# Side-chain substitutions in a minibinder against a *Paenibacillus* GH32 domain

The target was a GH32 C-terminal domain-containing protein from *Paenibacillus*, and the sequence used may represent a single domain of it.

Target sequence: MSLQDLTIKPGSNVLSDISTAKAEIIAEFEIGTAVEFGFKVRSSSTQETTIGYDVLNEELFVDGTKSNAIDFHSDFAAKHQAPMKPEHERITLSIYVDWSSVEVFGNKGKTIVSDMIFPDLESRGLELYTLGGELKVVSLQINDLVSIWENETV

The binding site lay mostly on β-strands, with contributions from loops and a helical segment. It combined aromatic and hydrophobic side chains (F76, Y96, F105, I112, M116, F118) with polar and acidic ones (D75, H80, E103, S114, D115). The binder, 63 residues long, approached this surface with its first two helices.

Starting binder sequence: SKFMMFKEFLANVAKRAVKPGAELSVVKKHANAKYKEMAKHIGKKDAQELADWYIEEYKRVKN

Predicted structure:
């Protein structure tokens, strides 16, 4: 899936037709009037993991506090964040979502945030969101991760 | 084991950090954040071992 030069508003979800537990997401955003934006991954009616950029605090975050329905690993249900400044009013993200993990590389590897998650196998929803204003999607590419055997080094 | 689970996780991060060219200082900051998380699950000694291993693994795979 690929999108270019799209403005999104609060409450829309251009990814509503995508269902996958595994994805590579490569995105570039131009910060408009939004105060927070990003992705909900591994979502269902009861679960989500949020990968967001907090514009006001200039932080990249992964919020795994709602990632599990029944949490045999409750101490993994946490939020992780790191400072990240925009570059020329833009944010670039490379995101890897897998069965039990989220890995986020901000601004071409200048910031790394990651989380271990334990969602239900059925939690396969994706959402792109903006809060408090509009967000310009300069480019968005979503690739399905191929077999773990083809994409991992030993 | 939780130790091996964290190790596989960090190995994947190290590999994926090569393509964007993450600086070692960035990997070290991430390692410290993961140390704090891992210590709650596997204790400080093992968490420190994995955090240090992760940094060295990144150096290895980047070369």
């Amino acid at each position: 899936m690929s999108l270019q030069d799209l403005t999104i508003k609060p409450g829309s979800n251009v990814l509503s037709d995508i269902s996958t537990a595994k994805a590579e997401i490569i995105a570039e955003f131009e910060i408009g009037t939004a105060v927070e934006f990003g992705f909900k991954v591994r979502s269902s009616s009861t679960q989500e993991t949020t990968i967001g950029y907090d514009v006001l605090n200039e932080e990249l975050f992964v919020d795994g506090t709602k990632s599990n329905a029944i949490d045999f690993h409750s101490d993994f249900a946490a939020k992780h964040q790191a400072p990240m400044k925009p570059e020329h009013e833009r944010i670039t993200l490379s995101i890897y979502v897998d069965w039990s993990s989220v890995e986020v590389f901000g601004n071409k590897g200048k910031t790394i945030v990651s989380d271990m998650i334990f969602p239900d196998l059925e939690s396969r929803g994706l959402e792109l969101y903006t809060l408090g204003g509009e967000l310009k999607v300069v480019s968005l590419q979503i690739n399905d991760l191929v077999s773990i055997w083809e994409n991992e080094t030993v | 084991s939780k130790f091996m689970m964290f190790k596989e996780f960090l190995a994947n991060v190290a590999k994926r950090a090569v393509k964007p060219g993450a600086e070692l200082s960035v990997v070290k900051k991430h390692a410290n954040a993961k140390y704090k998380e891992m210590a709650k699950h596997i204790g400080k000694k093992d968490a420190q071992e994995l955090a240090d291993w992760y940094i060295e693994e990144y150096k290895r795979v980047k070369n």

All structures and binding effects described here were computed, and none was measured. Each step made one substitution in the reference, meaning the best design up to that point, and was judged against it.

## 1. F9D

Binder F9, in helix 1, rested against target S101, S114, D115 and M116. In terms of binding the target, F9D presumably left the binder on par with the reference, and it was not adopted. The aspartate gave up those contacts and sat near the like charge of target E103, while binder K34 lost its hydrogen bond to the backbone of target S114. The contacts do not explain why this cost so little.

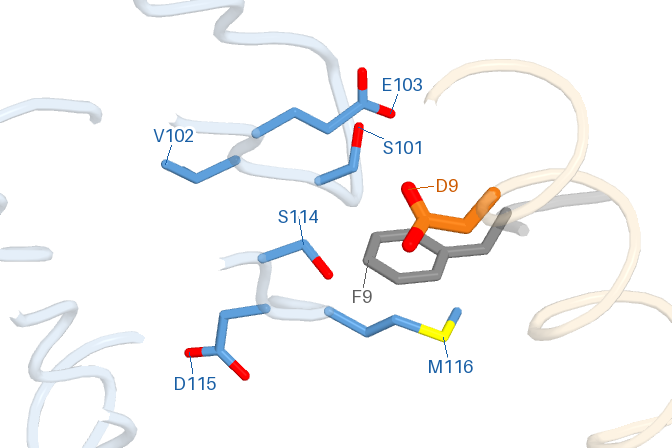
F9D, with the old side chain in gray, the new one in orange, and target residues including S101, E103, S114 and M116 in blue. Only one of the repeated predictions is pictured each time, with dashes for its possible hydrogen bonds; the text counts only contacts that most of the models share.

## 2. F9L

The same phenylalanine was next replaced by leucine, which is smaller but still hydrophobic. In silico, the variant's affinity improved, and it became the reference. L9 lay against target E103 and S114, and binder K15 formed a salt bridge with target E152. Since even aspartate had matched phenylalanine, the ring probably contributed little, and leucine may have fitted the space better without introducing a charge.

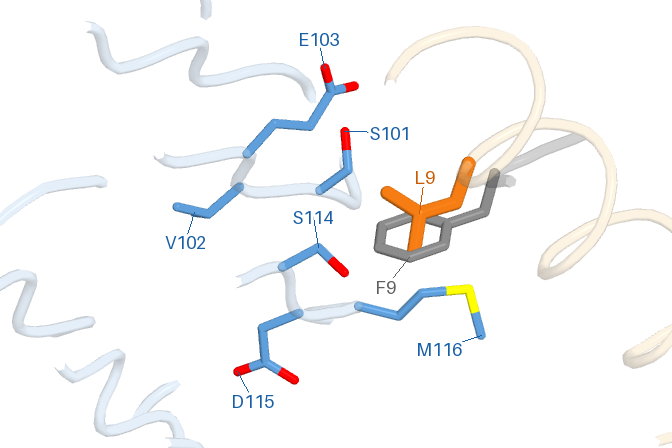
F9L beside target S101, E103, S114, D115 and M116.

## 3. N12S

Binder N12, in helix 1, only grazed target E103 and W149. Modeling suggested that, upon N12S, the binder gained affinity, and the substitution was carried forward. The serine formed a hydrogen bond with target E103. Its short side chain probably placed a donor where the carboxylate could accept it, turning a marginal contact into a specific one.

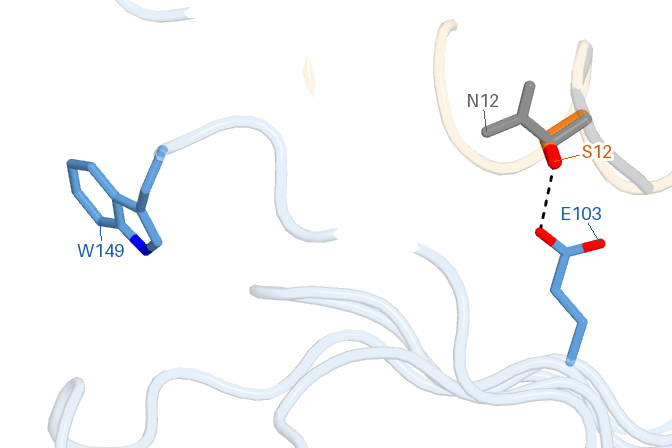
N12S with target E103 and W149.

## 4. R16H

Binder R16, in helix 1, lay across target Y96, E103 and F105 and formed a salt bridge with E103. Our model estimated that R16H did not appreciably change binding, so arginine stayed. Histidine still met both aromatic rings and made a hydrogen bond to E103, which may have substituted for the salt bridge. Binder A17 and A22 picked up contacts with target F105 and G109, respectively, while binder L9 lost touch with E103.

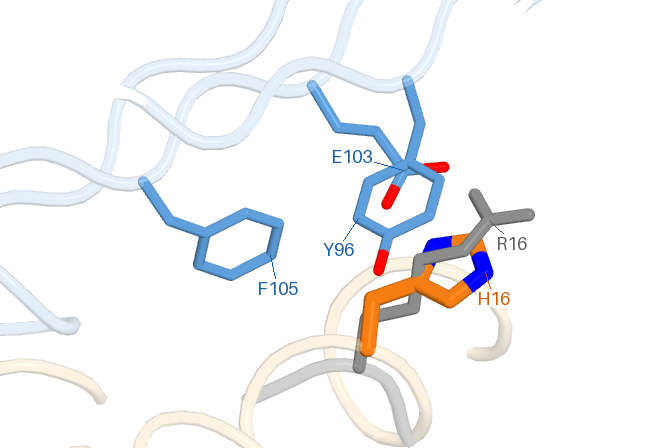
R16H with target Y96, E103 and F105.

## 5. E37R

Binder E37, in helix 2, touched target H80 and sat close to the like charge of target D115. Variant E37R showed a large predicted loss in affinity and was discarded. Although reversing the charge might have been expected to attract D115, the binder could no longer be placed reliably on the target. The long, cationic side chain may have been hard to accommodate, but there were no dependable contacts from which to establish a cause.

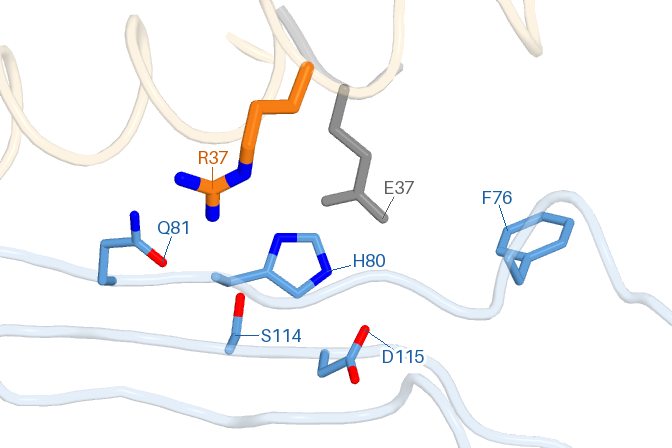
E37R laid onto the earlier design's pose, near target F76, H80 and D115.

## 6. P20N

Binder P20, at the end of helix 1, lay against target K108 and G109 in the reference. P20N presumably made the binder superior at binding the target, and the variant became the new reference. The asparagine formed hydrogen bonds with target S94 and Y96 and touched F105. Binder K19 also gained a salt bridge to target E24, and binder A22 met target G109. The benefit could have come from these interactions or from releasing proline's constraint on the backbone.

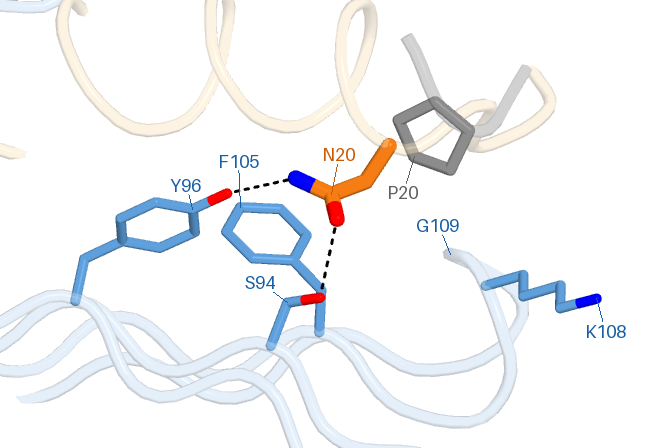
P20N among target S94, Y96, F105, K108 and G109.

## 7. R16F

Binder R16, which paired with target E103 and leaned on Y96 and F105, was changed to phenylalanine. In silico, affinity declined sharply, and arginine was retained. The ring contacted target E24, S94, I95, Y96 and F105, but not E103, and the binder shifted on the surface. Binder L9 and S12 now reached target Y96, whereas binder K2 lost target D75 and F76, and binder M5 lost target M116. The added nonpolar contact apparently could not replace a polar link that helped hold helix 1 in register.

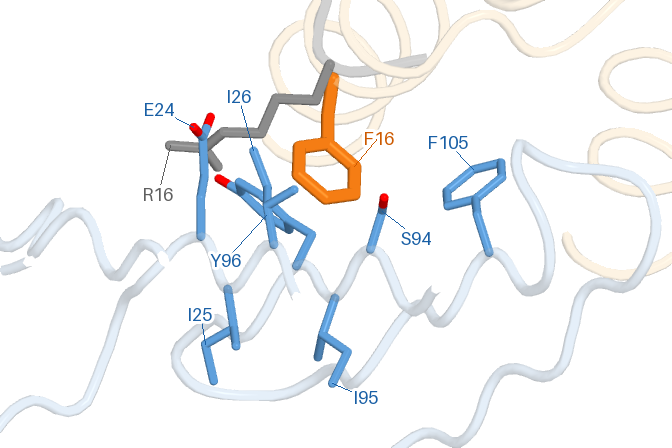
R16F with the old binder laid onto the new pose, near target E24, S94, Y96 and F105.

## 8. M5L

Binder M5, early in helix 1, nestled against target M116 and F118. Modeling suggested that the binder retained its affinity upon M5L, which was not taken up. Leucine reached the same residues, so this hydrophobic patch seemed to accept either nonpolar side chain.

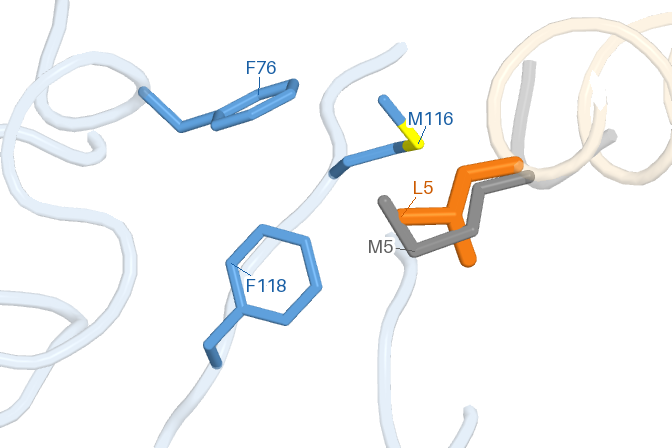
M5L with target F76, M116 and F118.

## 9. K15R

Binder K15, in helix 1, had no persistent contact with the target in the reference. Our model estimated that K15R left binding about the same, and lysine was kept. The arginine merely brushed target I148, and a hydrogen bond appeared between the backbone of binder V13 and target E103. Position 15 was probably too peripheral for an exchange of basic residues to matter.

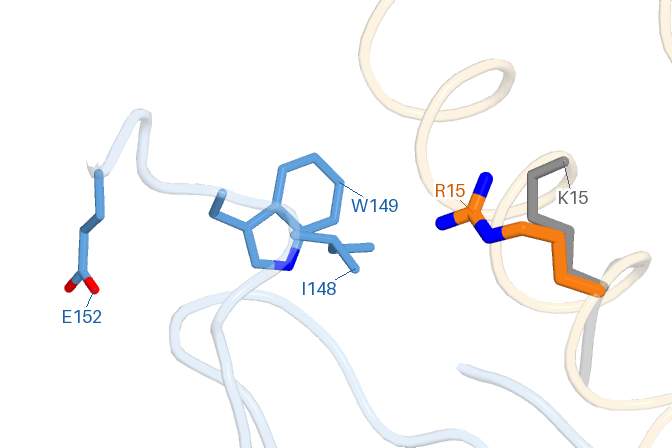
K15R near target I148, W149 and E152.

## 10. R16Q

Glutamine, polar but neutral, was substituted for binder R16, the salt-bridge partner of target E103. The variant showed a large computed loss in affinity and was rejected. Q16 still touched target Y96 and F105 but made no bond to E103. Binder A17 gained contact with F105, while binder V13, V26 and K34 lost their links to target F105, T111 and S114, respectively. Across the residues tried at position 16, predicted binding held only when the side chain bonded to E103, suggesting that this was the decisive interaction.

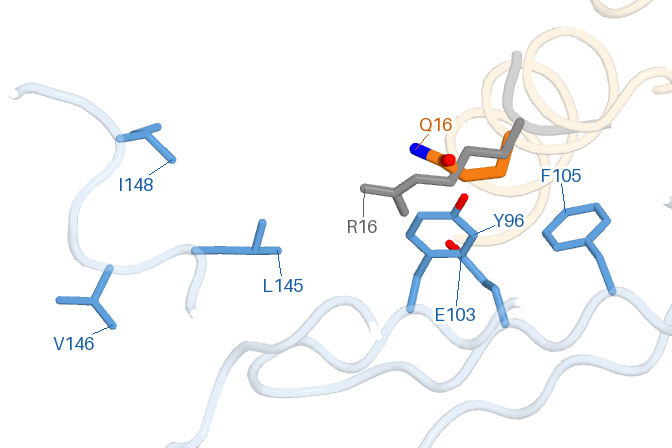
R16Q with target Y96, E103, F105 and V146.

## 11. E37I

Binder E37, beside target H80 and the acidic D115, was changed to isoleucine. In terms of binding, E37I presumably left the design level with the reference, and it was not kept. Isoleucine preserved the H80 contact and removed the like-charge pairing, and binder A11 came to touch target W149. Repulsion from D115 therefore seemed to have been a minor burden at most.

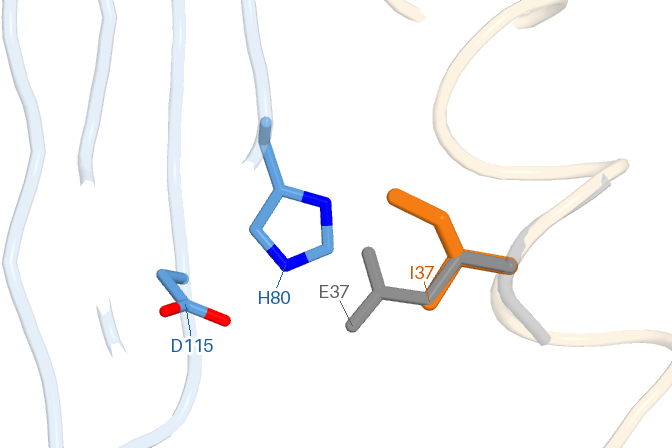
E37I with target H80 and D115.

## 12. N20I

Binder N20 was hydrogen-bonded to target S94 and Y96 and touched F105. In silico, the N20I variant's affinity matched that of the reference, so asparagine remained. Isoleucine lay against target F105, K108 and G109, without the hydrogen bonds, and the salt bridge from binder K19 to target E24 disappeared. Those polar links were thus apparently replaceable. Either nonpolar contact compensated for them, or the gain in step 6 owed much to removing proline.

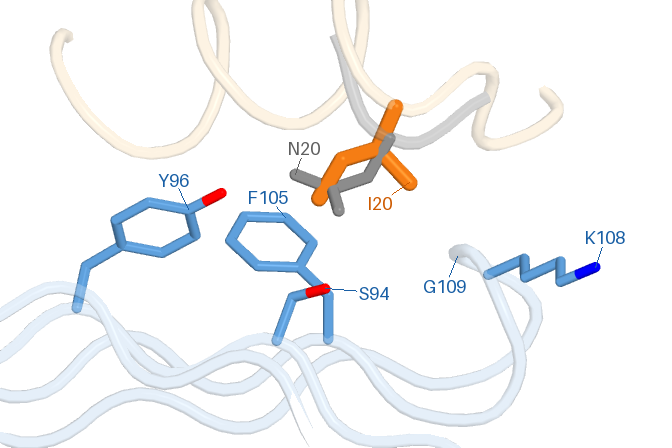
N20I among target S94, Y96, F105, K108 and G109.

## 13. E37S

Serine offered a much shorter, neutral alternative to binder E37, next to target H80 and D115. Modeling suggested that the binder kept its affinity upon E37S, and the reference stood. The serine scarcely reached H80, and binder K34 lost its hydrogen bond to target S114. Close contact with H80 appeared to be dispensable.

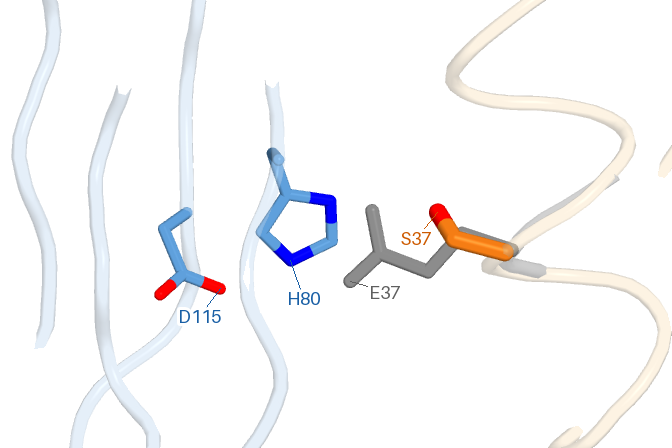
E37S with target H80 and D115.

## 14. E37H

Histidine was then placed at binder position 37, where glutamate had touched target H80. Our model estimated that E37H had little effect on binding, and it was set aside. The new ring met H80, while the hydrogen bonds from binder K34 to target S114 and from binder H41 to target D75 were lost. The position seemed broadly tolerant, with arginine the exception among the residues tried.

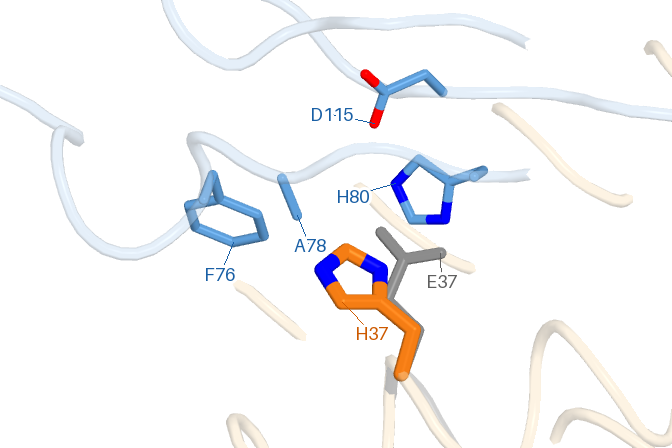
E37H near target F76, H80 and D115.

## 15. K15F

Binder K15, which lacked a stable partner on the target, was changed to phenylalanine. Variant K15F showed essentially no change in predicted affinity and was not carried forward. The ring settled against target I148 and binder R16 bonded to the backbone of target V146, but binder L9 lost contact with target M116. Any gain at the rim may have been too small to register, or offset by that loss.

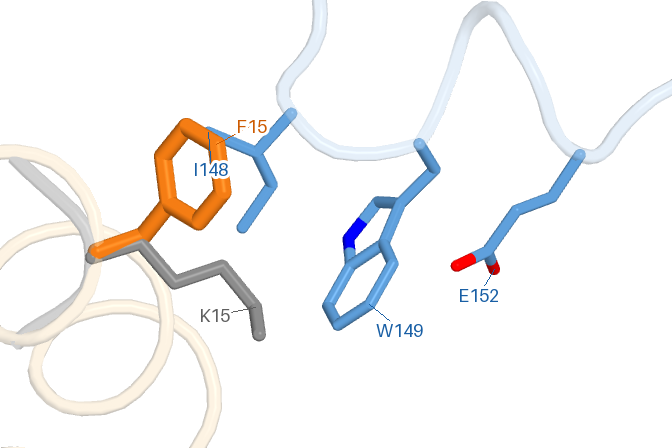
K15F near target I148, W149 and E152.

## 16. K2N

Binder K2, at the start of helix 1, formed a salt bridge with target D75 and touched F76. K2N presumably left the binder comparable to the reference in binding, and lysine stayed. Asparagine kept only the F76 contact. Binder H41 also lost its hydrogen bond to D75, while binder A11 met target W149. The bonds to D75 probably contributed little, as is common for polar pairs exposed to solvent.

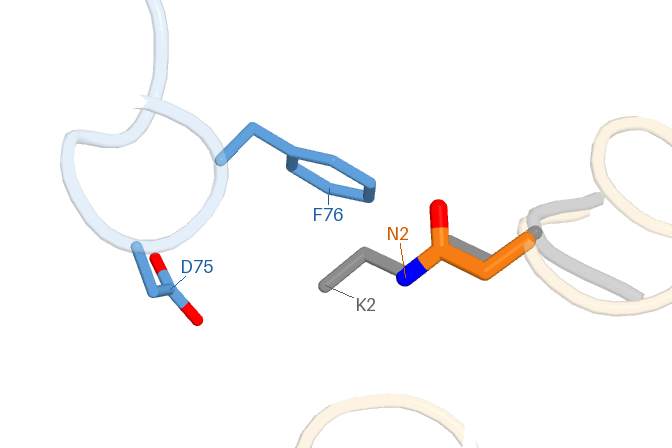
K2N with target D75 and F76.

## 17. V26I

Binder V26, in helix 2, sat against target K110, T111 and I112. In silico, the V26I variant's affinity was on par with the reference, and valine was retained. Isoleucine touched K110 and I112 but no longer T111, so the extra carbon seemed to be accommodated without improving the fit.

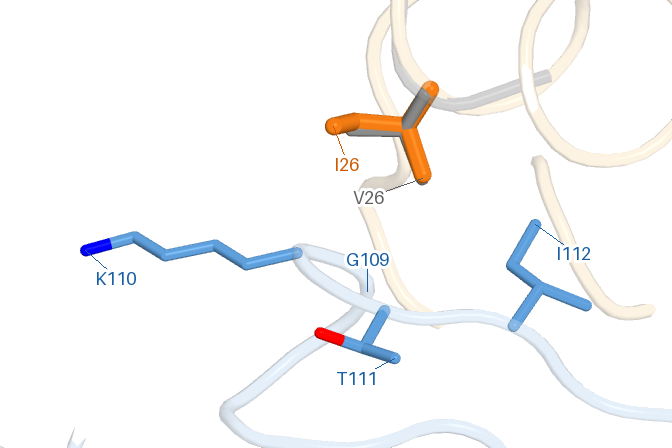
V26I with target G109, K110, T111 and I112.

## What the predictions favor at this site

The best design overall was the one reached in step 6. It carried F9L, N12S and P20N and was predicted to bind far better than the starting design, with a confidently modeled interface.

Final binder sequence: SKFMMFKELLASVAKRAVKNGAELSVVKKHANAKYKEMAKHIGKKDAQELADWYIEEYKRVKN

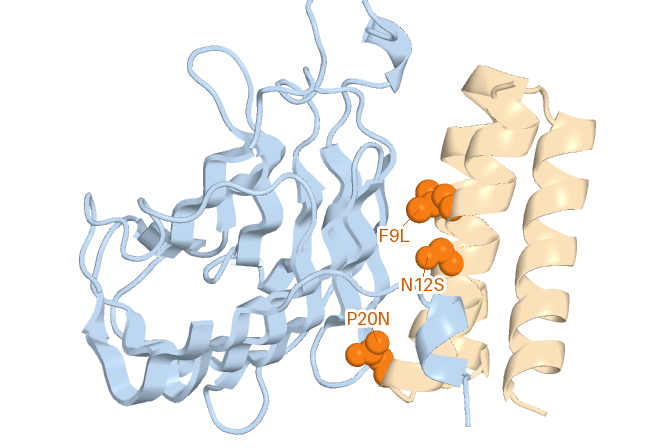
The final complex, with the target in pale blue, the binder in pale orange and the side chains that differ from the start as orange spheres.

The predictions chiefly favored polar partners for target E103. Binder position 12 did better with a hydrogen-bonding serine than with asparagine. Position 16 needed to bond to E103 while lying against target Y96 and F105, as arginine and histidine both did. Leucine was preferred at position 9, near target S114 and M116, and asparagine or isoleucine at position 20, beside F105.

Nonpolar contacts supported this center. Methionine or leucine at binder position 5 covered target M116 and F118, and valine or isoleucine at position 26 met target I112. Binder F6, V13, H30, K34 and H41 also lined the interface but were never substituted, so their requirements remained untested. Binder positions 2, 15 and 37 accepted alternatives without predicted benefit.

The modeled results argued against proline at position 20 and, much more strongly, against arginine at position 37 and against residues at position 16 that, like phenylalanine and glutamine, left target E103 without that partner.